Researcher: The target is antibiotic biosynthesis monooxygenase, possibly just one domain of it: MTTPLTLIATLVAKAGFEVELEQTLQGLQGPSRSEADCIQYDFHRDAEQARTFHMIEQWRDEAALTAHEATPHFQTALPFIERAAEKLTITKMYRIS

The starting nanobody, numbered sequentially along its chain, is: QVQLVESGGGLVQAGGSLRLSCTASGRTDSLSPFAWFRQAPGKEREFLATVLTSKDAAYYMDSVKGRFTISRDKGKNTVYLQMDSLKPEDTAVYYCTAVSTDYELKFYWGQGTQVTVSS

In silico complex, binder last:
Amino acid sequence: MTTPLTLIATLVAKAGFEVELEQTLQGLQGPSRSEADCIQYDFHRDAEQARTFHMIEQWRDEAALTAHEATPHFQTALPFIERAAEKLTITKMYRIS
Amino acid sequence: QVQLVESGGGLVQAGGSLRLSCTASGRTDSLSPFAWFRQAPGKEREFLATVLTSKDAAYYMDSVKGRFTISRDKGKNTVYLQMDSLKPEDTAVYYCTAVSTDYELKFYWGQGTQVTVSS
């Protein structure tokens, strides 16, 4: 029995690239949710920091996350994310209860 | 610190073949997936193909499916792109990429290798 992997990706847009980053990340939501092993993929704007966005994700396991990173929709987004984001951090976690 | 180095580019006539190589060095044990992109003059970088390092699963964009084959040599940290039936439209700088998901999501790019397909 494996507990799903929870992941929060936090991205900070470069000044002037907020719309480009938002649109790129928004475009990932539909295709990512369609992956068989995707449990959750929800796009958020940070409640206080104007240029900060969060993707809250759940994957069946780490292999599912790695497969997500290999998808055409993820790969196609990479050059745009790299151009538009000044910082990207990932926190991986497993739910205890 | 990861470095990716592409090789195998060059000039080839339409209908010909080339095999590109990408060798990873440095802290490579957490890298997956590997991918190939290309950038033609005046265009955005275009994703072509990807391969998972833990499985032999590969994905291809429609524009190259059936003509290009991505593969890897597990023992050499090397990823290949076999390009067959080349067209002048395939002329571009070809880039190898890799993803690391340690504490940050990091994307690594090679320096690129030029492929020129003459008509």

Modeller: Every structure and binding outcome here is computed, not measured.

Researcher: What does L52I/F107R do to the nanobody?

Modeller: It comes out far behind the starting design in the prediction. In CDR2, Ile52 keeps target Ala67 and Ala70 but loses Thr66. In CDR3, Phe107 lay against target Leu78 and Leu88; arginine gives up Leu88, adding a hydrogen bond to Gln75 and a salt bridge to Glu82. Those bonds may not repay the cost of placing a charge beside leucines.

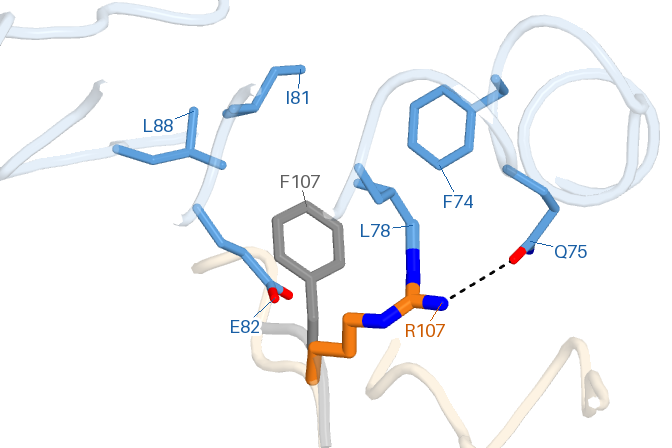
F107R near target Gln75, Leu78 and Glu82, with the old side chain gray, the new one orange and target residues blue. In every panel, a dashed line is a polar contact in that particular model; some don't hold up in repeat predictions, and the text doesn't count them.

Researcher: And E104W/F107L?

Modeller: That mutant is predicted to be deleterious. Leu107 retains target Leu78 but loses Leu88. In CDR3, Glu104 only grazed target Leu88, and tryptophan merely brushes Leu88 and Ile90, so its large ring finds little to cover.

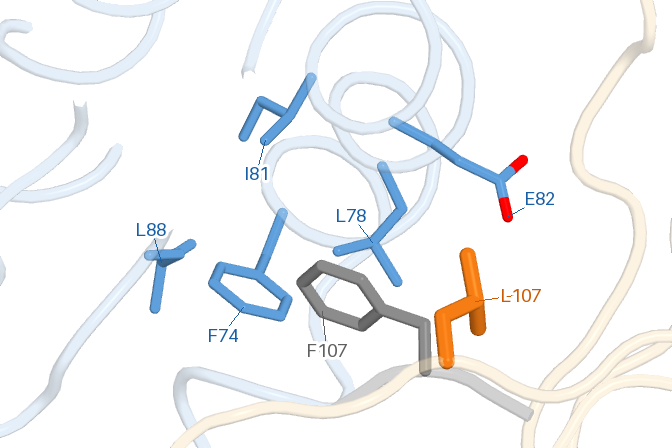
F107L with target Phe74, Leu78 and Leu88.

Researcher: How does T97Y/V99D fare?

Modeller: It falls far behind in the prediction, with no reliable binding pose. Both CDR3 residues originally skimmed target Gln75, and Val99 also Glu69 and Leu78. Tyrosine might crowd that space, or aspartate repel Glu69, but neither idea can be checked.

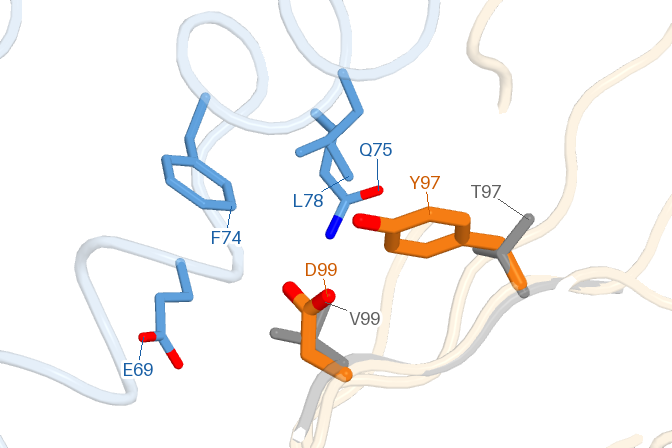
T97Y/V99D laid onto the earlier pose, near target Glu69, Gln75 and Leu78.

Researcher: What about L52Y/V99Y?

Modeller: The pair is predicted to be deleterious. Tyr52 meets the same target residues as leucine: Thr66, Ala67 and Ala70. Tyr99 turns a glancing contact into packing against target Glu69, Phe74 and Leu78, and hydrogen-bonds to Glu69. These richer contacts don't explain the decline.

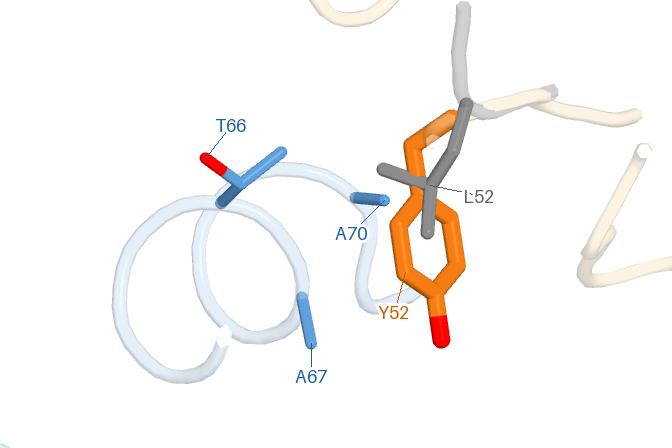
L52Y beside target Thr66, Ala67 and Ala70.

Researcher: What happens with T97D/E104Y?

Modeller: It comes out behind in the prediction. Asp97 still only skims target Gln75, now with Leu78, and Tyr104 grazes Leu88 and Thr89. Binder Tyr103 gains a backbone hydrogen bond with target Ile90, but perhaps a partly buried aspartate costs more than that returns.

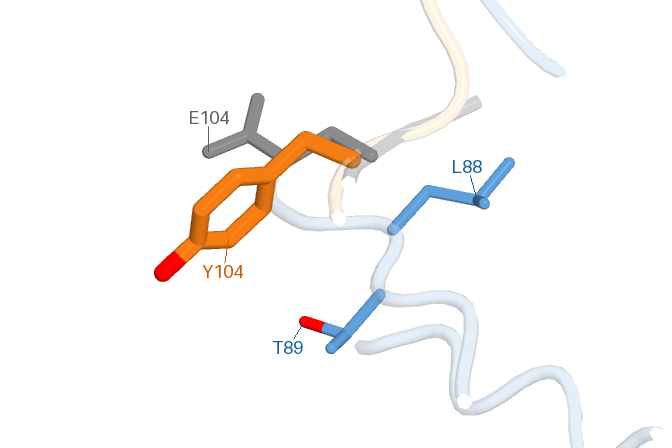
E104Y near target Leu88 and Thr89.

Researcher: And T50A/E104D?

Modeller: This mutant is predicted to be strongly deleterious, and the pose shifts. Thr50 in CDR2 rested on target Ala70, whereas alanine meets Phe80. Asp104 makes no lasting contact, and binder framework residue Trp109 leaves target Pro79. Threonine may help seat the nanobody, though either mutation could cause the slip.

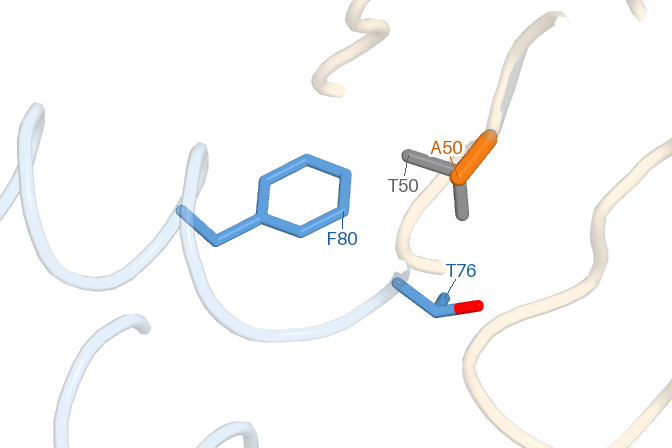
T50A, with the old binder laid onto the new pose, near target Thr76 and Phe80.

Researcher: Where does Y59L/L105P land?

Modeller: Far behind in the prediction, without a trustworthy pose. Tyr59 in CDR2 covered target Ala70 and Pro72, while Leu105 in CDR3 nestled against Phe74 and Leu88. Both hydrophobic contacts are put at risk, and proline also restricts the loop's backbone.

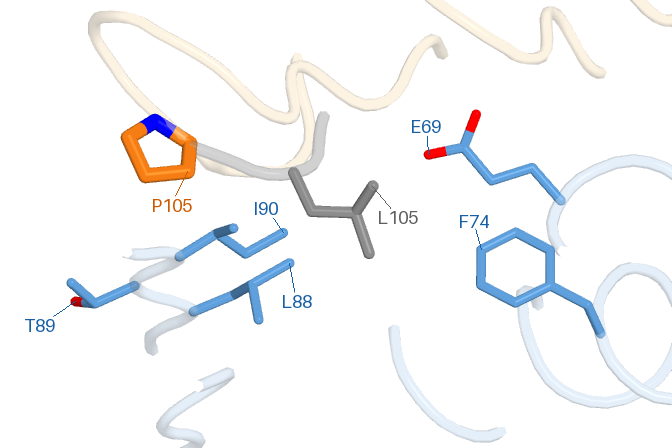
L105P with target Phe74, Leu88 and Ile90.

Researcher: What does T50L/L105K give?

Modeller: It is predicted to be strongly deleterious. Leu50 keeps target Ala70 and adds Gln75. Lys105 leaves target Phe74, lying along Leu88 and Ile90 with a backbone hydrogen bond to Leu88. Despite some gains elsewhere, binder Pro33 and Leu52 both lose target Ala70, and Pro33 also loses Glu69. Larger leucine may pry those neighbours away, or lysine may suit the hydrophobic patch poorly.

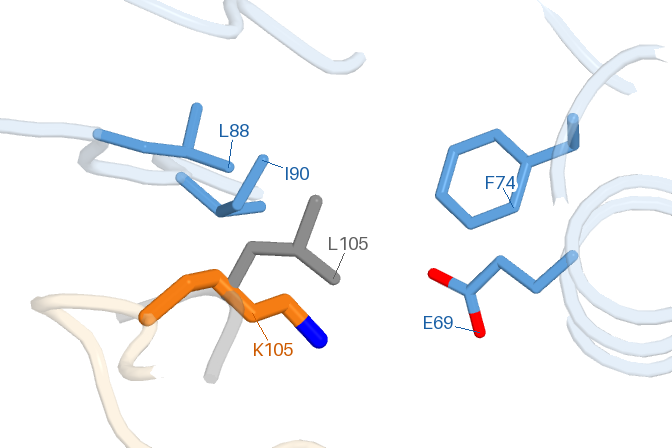
L105K with target Phe74, Leu88 and Ile90.

Researcher: How about L52F/Y59F?

Modeller: It comes out far behind in the prediction, and no dependable pose emerges. Both original residues sat on target Ala70. A rigid ring at 52 might fit poorly, although tyrosine there still docked, or Tyr59's hydroxyl might matter. The cause remains open.

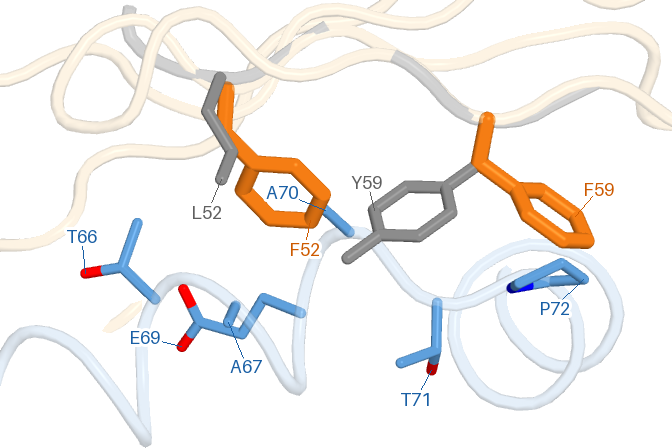
L52F/Y59F laid onto the earlier pose, near target Thr66, Ala70 and Pro72.

Researcher: And A35K/Y59Q?

Modeller: Strongly deleterious in the prediction, again with no credible pose. Ala35 in CDR1 just reached target Gln75, and lysine demands much more room. Glutamine removes the ring over target Ala70 and Pro72. Every replacement of Tyr59 has accompanied a lost pose, though always with a second mutation.

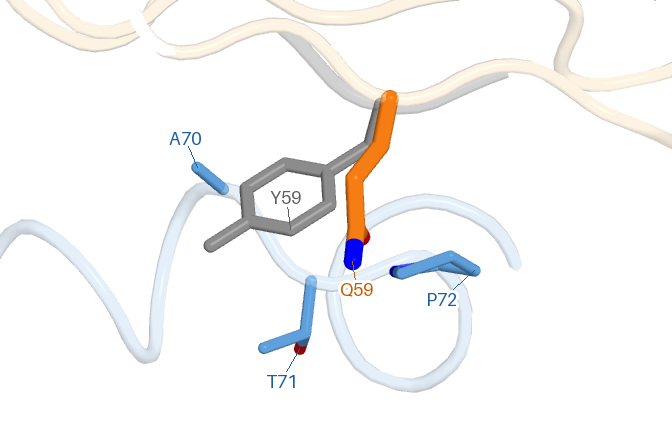
Y59Q laid onto the earlier pose, beside target Ala70, Thr71 and Pro72.

Researcher: What comes of P33I/F107S?

Modeller: This one trails in the prediction. In CDR1, Ile33 keeps proline's contacts with target Glu69 and Ala70 and adds Thr66, while binder Thr50 gains a hydrogen bond to Ala70's backbone. Ser107 hydrogen-bonds to target Glu82 but abandons Leu78 and Leu88, and binder Trp109 loses its own bond to Glu82. The lost hydrophobic cover plausibly outweighs the gains.

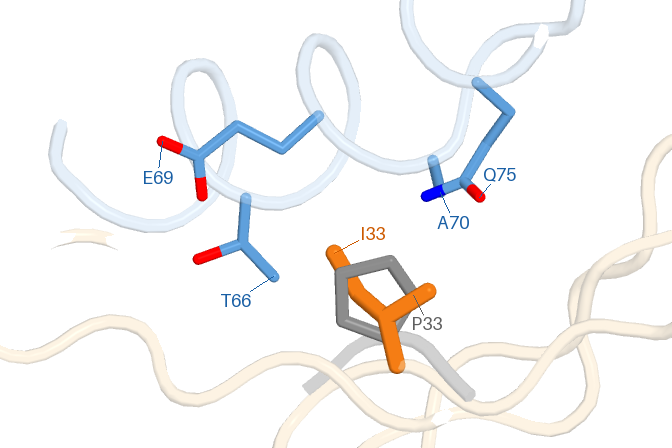
P33I beside target Thr66, Glu69 and Ala70.

Researcher: What about L52I/F107L?

Modeller: It comes out ahead in the prediction and becomes the running best. Ile52 preserves the contacts with target Thr66, Ala67 and Ala70. Leu107 holds only target Leu78, which binder Leu105 now also reaches. Binder Tyr103 gains a backbone hydrogen bond with target Ile90, while binder Thr101 loses its backbone bond to Lys92.

This mutant differs from L52I/F107R only at 107, so leucine is clearly favored over arginine there, probably because it matches the hydrophobic surface. Neither mutation is tested alone against the start.

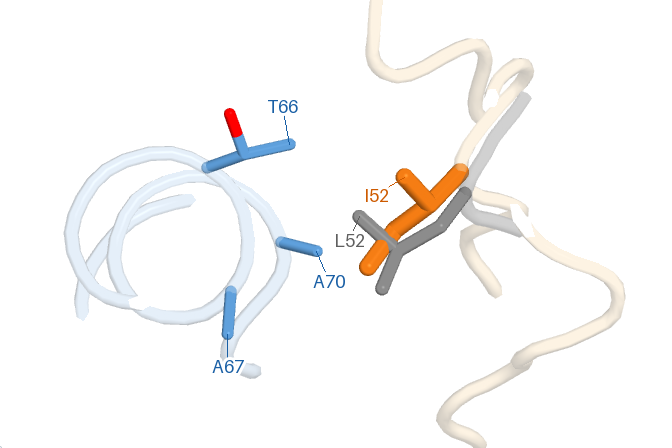
L52I beside target Thr66, Ala67 and Ala70.

Researcher: With those carried forward, what does P33E/E104A do?

Modeller: It is predicted to be strongly deleterious, and the nanobody docks differently. Pro33 lay on target Glu69 and Ala70; glutamate instead meets Pro72 and hydrogen-bonds to His73. Ala104 loses glutamate's faint contacts with the target strand around Thr89. Repulsion between binder Glu33 and target Glu69 could explain the move.

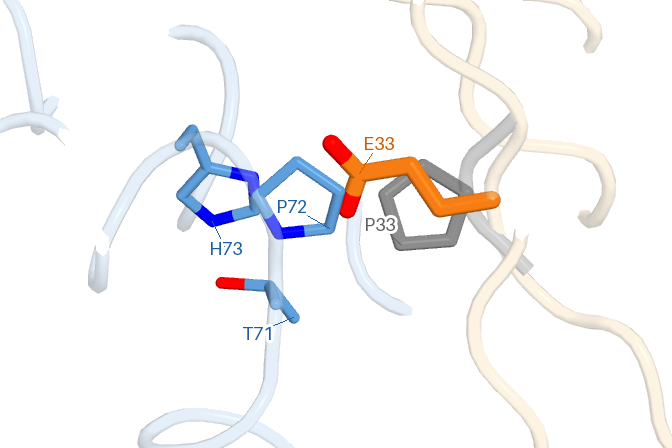
P33E, with the old binder laid onto the new pose, near target Pro72 and His73.

Researcher: And S32K/P33I?

Modeller: Predicted to be beneficial, so both join L52I/F107L in the running best. Ser32 only brushed target Thr66 and Glu69; lysine reaches Glu62 for a salt bridge, though it also approaches the like-charged Lys92. Ile33 again adds target Thr66 to Glu69 and Ala70. Elsewhere, binder Glu44 gains target Phe80, and binder Tyr59 gains Thr71. Charge pairing and broader packing may both contribute.

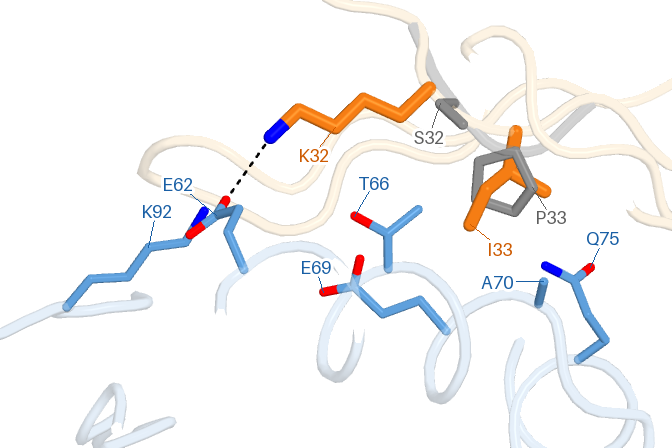
S32K/P33I with target Glu62, Thr66, Glu69, Ala70 and Lys92.

Researcher: What is the effect of D29S/F34V?

Modeller: It is predicted to be neutral, leaving the running best unchanged. Neither CDR1 position makes persistent contact with the target before or after, which probably explains the indifference.

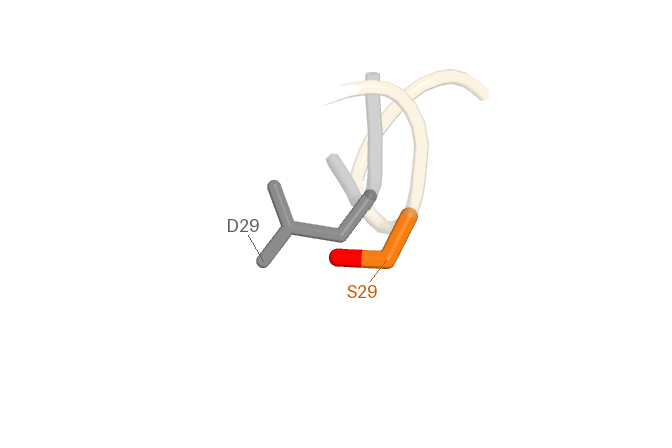
D29S, with no target residue close enough to be drawn.

Researcher: How does D102S/L107R compare?

Modeller: It comes out behind the running best in the prediction. Asp102 in CDR3 grazed target Ile90 and Lys92; serine skims Glu62, Leu65, Glu69 and Lys92. Arg107 keeps target Leu78 and hydrogen-bonds to Gln75. However, binder Lys32 loses its salt bridge to target Glu62, and binder Thr101 its hydrogen bond to Glu69. Aspartate may have steadied this charged cluster, and arginine again seems a poor substitute for leucine.

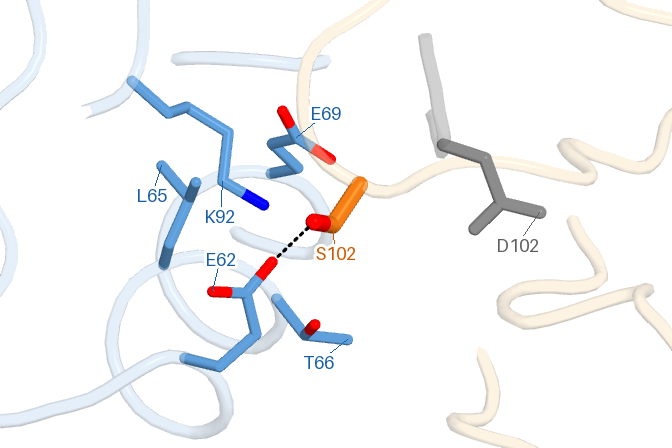
D102S, with the old binder laid onto the new pose, near target Glu62, Glu69 and Lys92.

Researcher: And T101H/L105E?

Modeller: The mutant is predicted to be deleterious. His101 keeps threonine's hydrogen bond to target Glu69 but trades Ile90 for Thr66. Glu105 gives up target Phe74, Leu78 and Leu88, meeting Ile90 and sitting near the like-charged Glu69. Binder Lys32's salt bridge and Tyr103's backbone bond also disappear. Replacing a hydrophobic anchor with a repelled charge is the likely problem, though histidine may contribute.

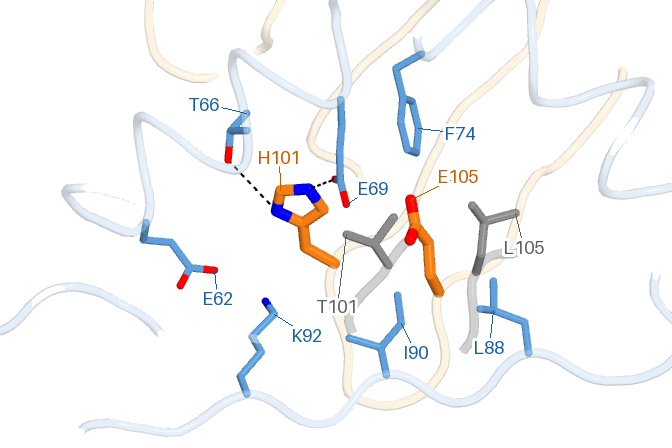
T101H/L105E with target Glu69, Phe74, Leu88 and Ile90.

Researcher: Which design is best overall?

Modeller: The one carrying S32K/P33I/L52I/F107L, which comes out far ahead of the start in the prediction, with a confidently modelled interface: QVQLVESGGGLVQAGGSLRLSCTASGRTDSLKIFAWFRQAPGKEREFLATVITSKDAAYYMDSVKGRFTISRDKGKNTVYLQMDSLKPEDTAVYYCTAVSTDYELKLYWGQGTQVTVSS

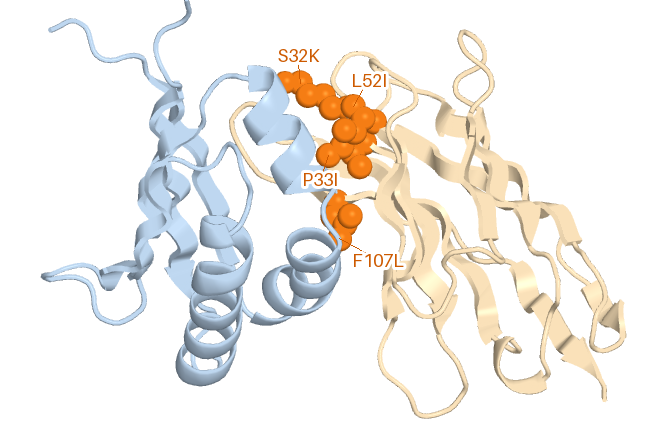
The whole final complex, with the target pale blue, the binder pale orange and side chains that differ from the start as orange spheres.

Researcher: What does this target want from a binder?

Modeller: The predictions favor hydrophobic cover for its helices. Binder Ile33 and Ile52 cover target Thr66 and Ala70, Thr50 hydrogen-bonds to Ala70's backbone, and Tyr59 spans Ala70 to Pro72. Binder Leu105 fills the patch formed by target Phe74, Leu78 and Leu88, with Leu107 alongside on Leu78. The unmutated framework aromatics Phe37, Phe47 and Trp109 cover target Pro72, Gln75 and Pro79 between them.

Polar partners complete the modelled interface: binder Lys32 with target Glu62, Glu44 with Arg83, Thr101 with Glu69, Trp109 with Glu82, and Tyr103 with Ile90 through their backbones.

Because mutations come in pairs, most individual preferences remain inferences. The predictions favor keeping binder Thr50, Tyr59 and Glu104, and avoiding acids near target Glu69, aromatic rings at binder positions 52, 97 and 99, charge or proline at 105, and arginine or serine at 107. Extra hydrogen bonds do not appear to compensate for lost hydrophobic packing.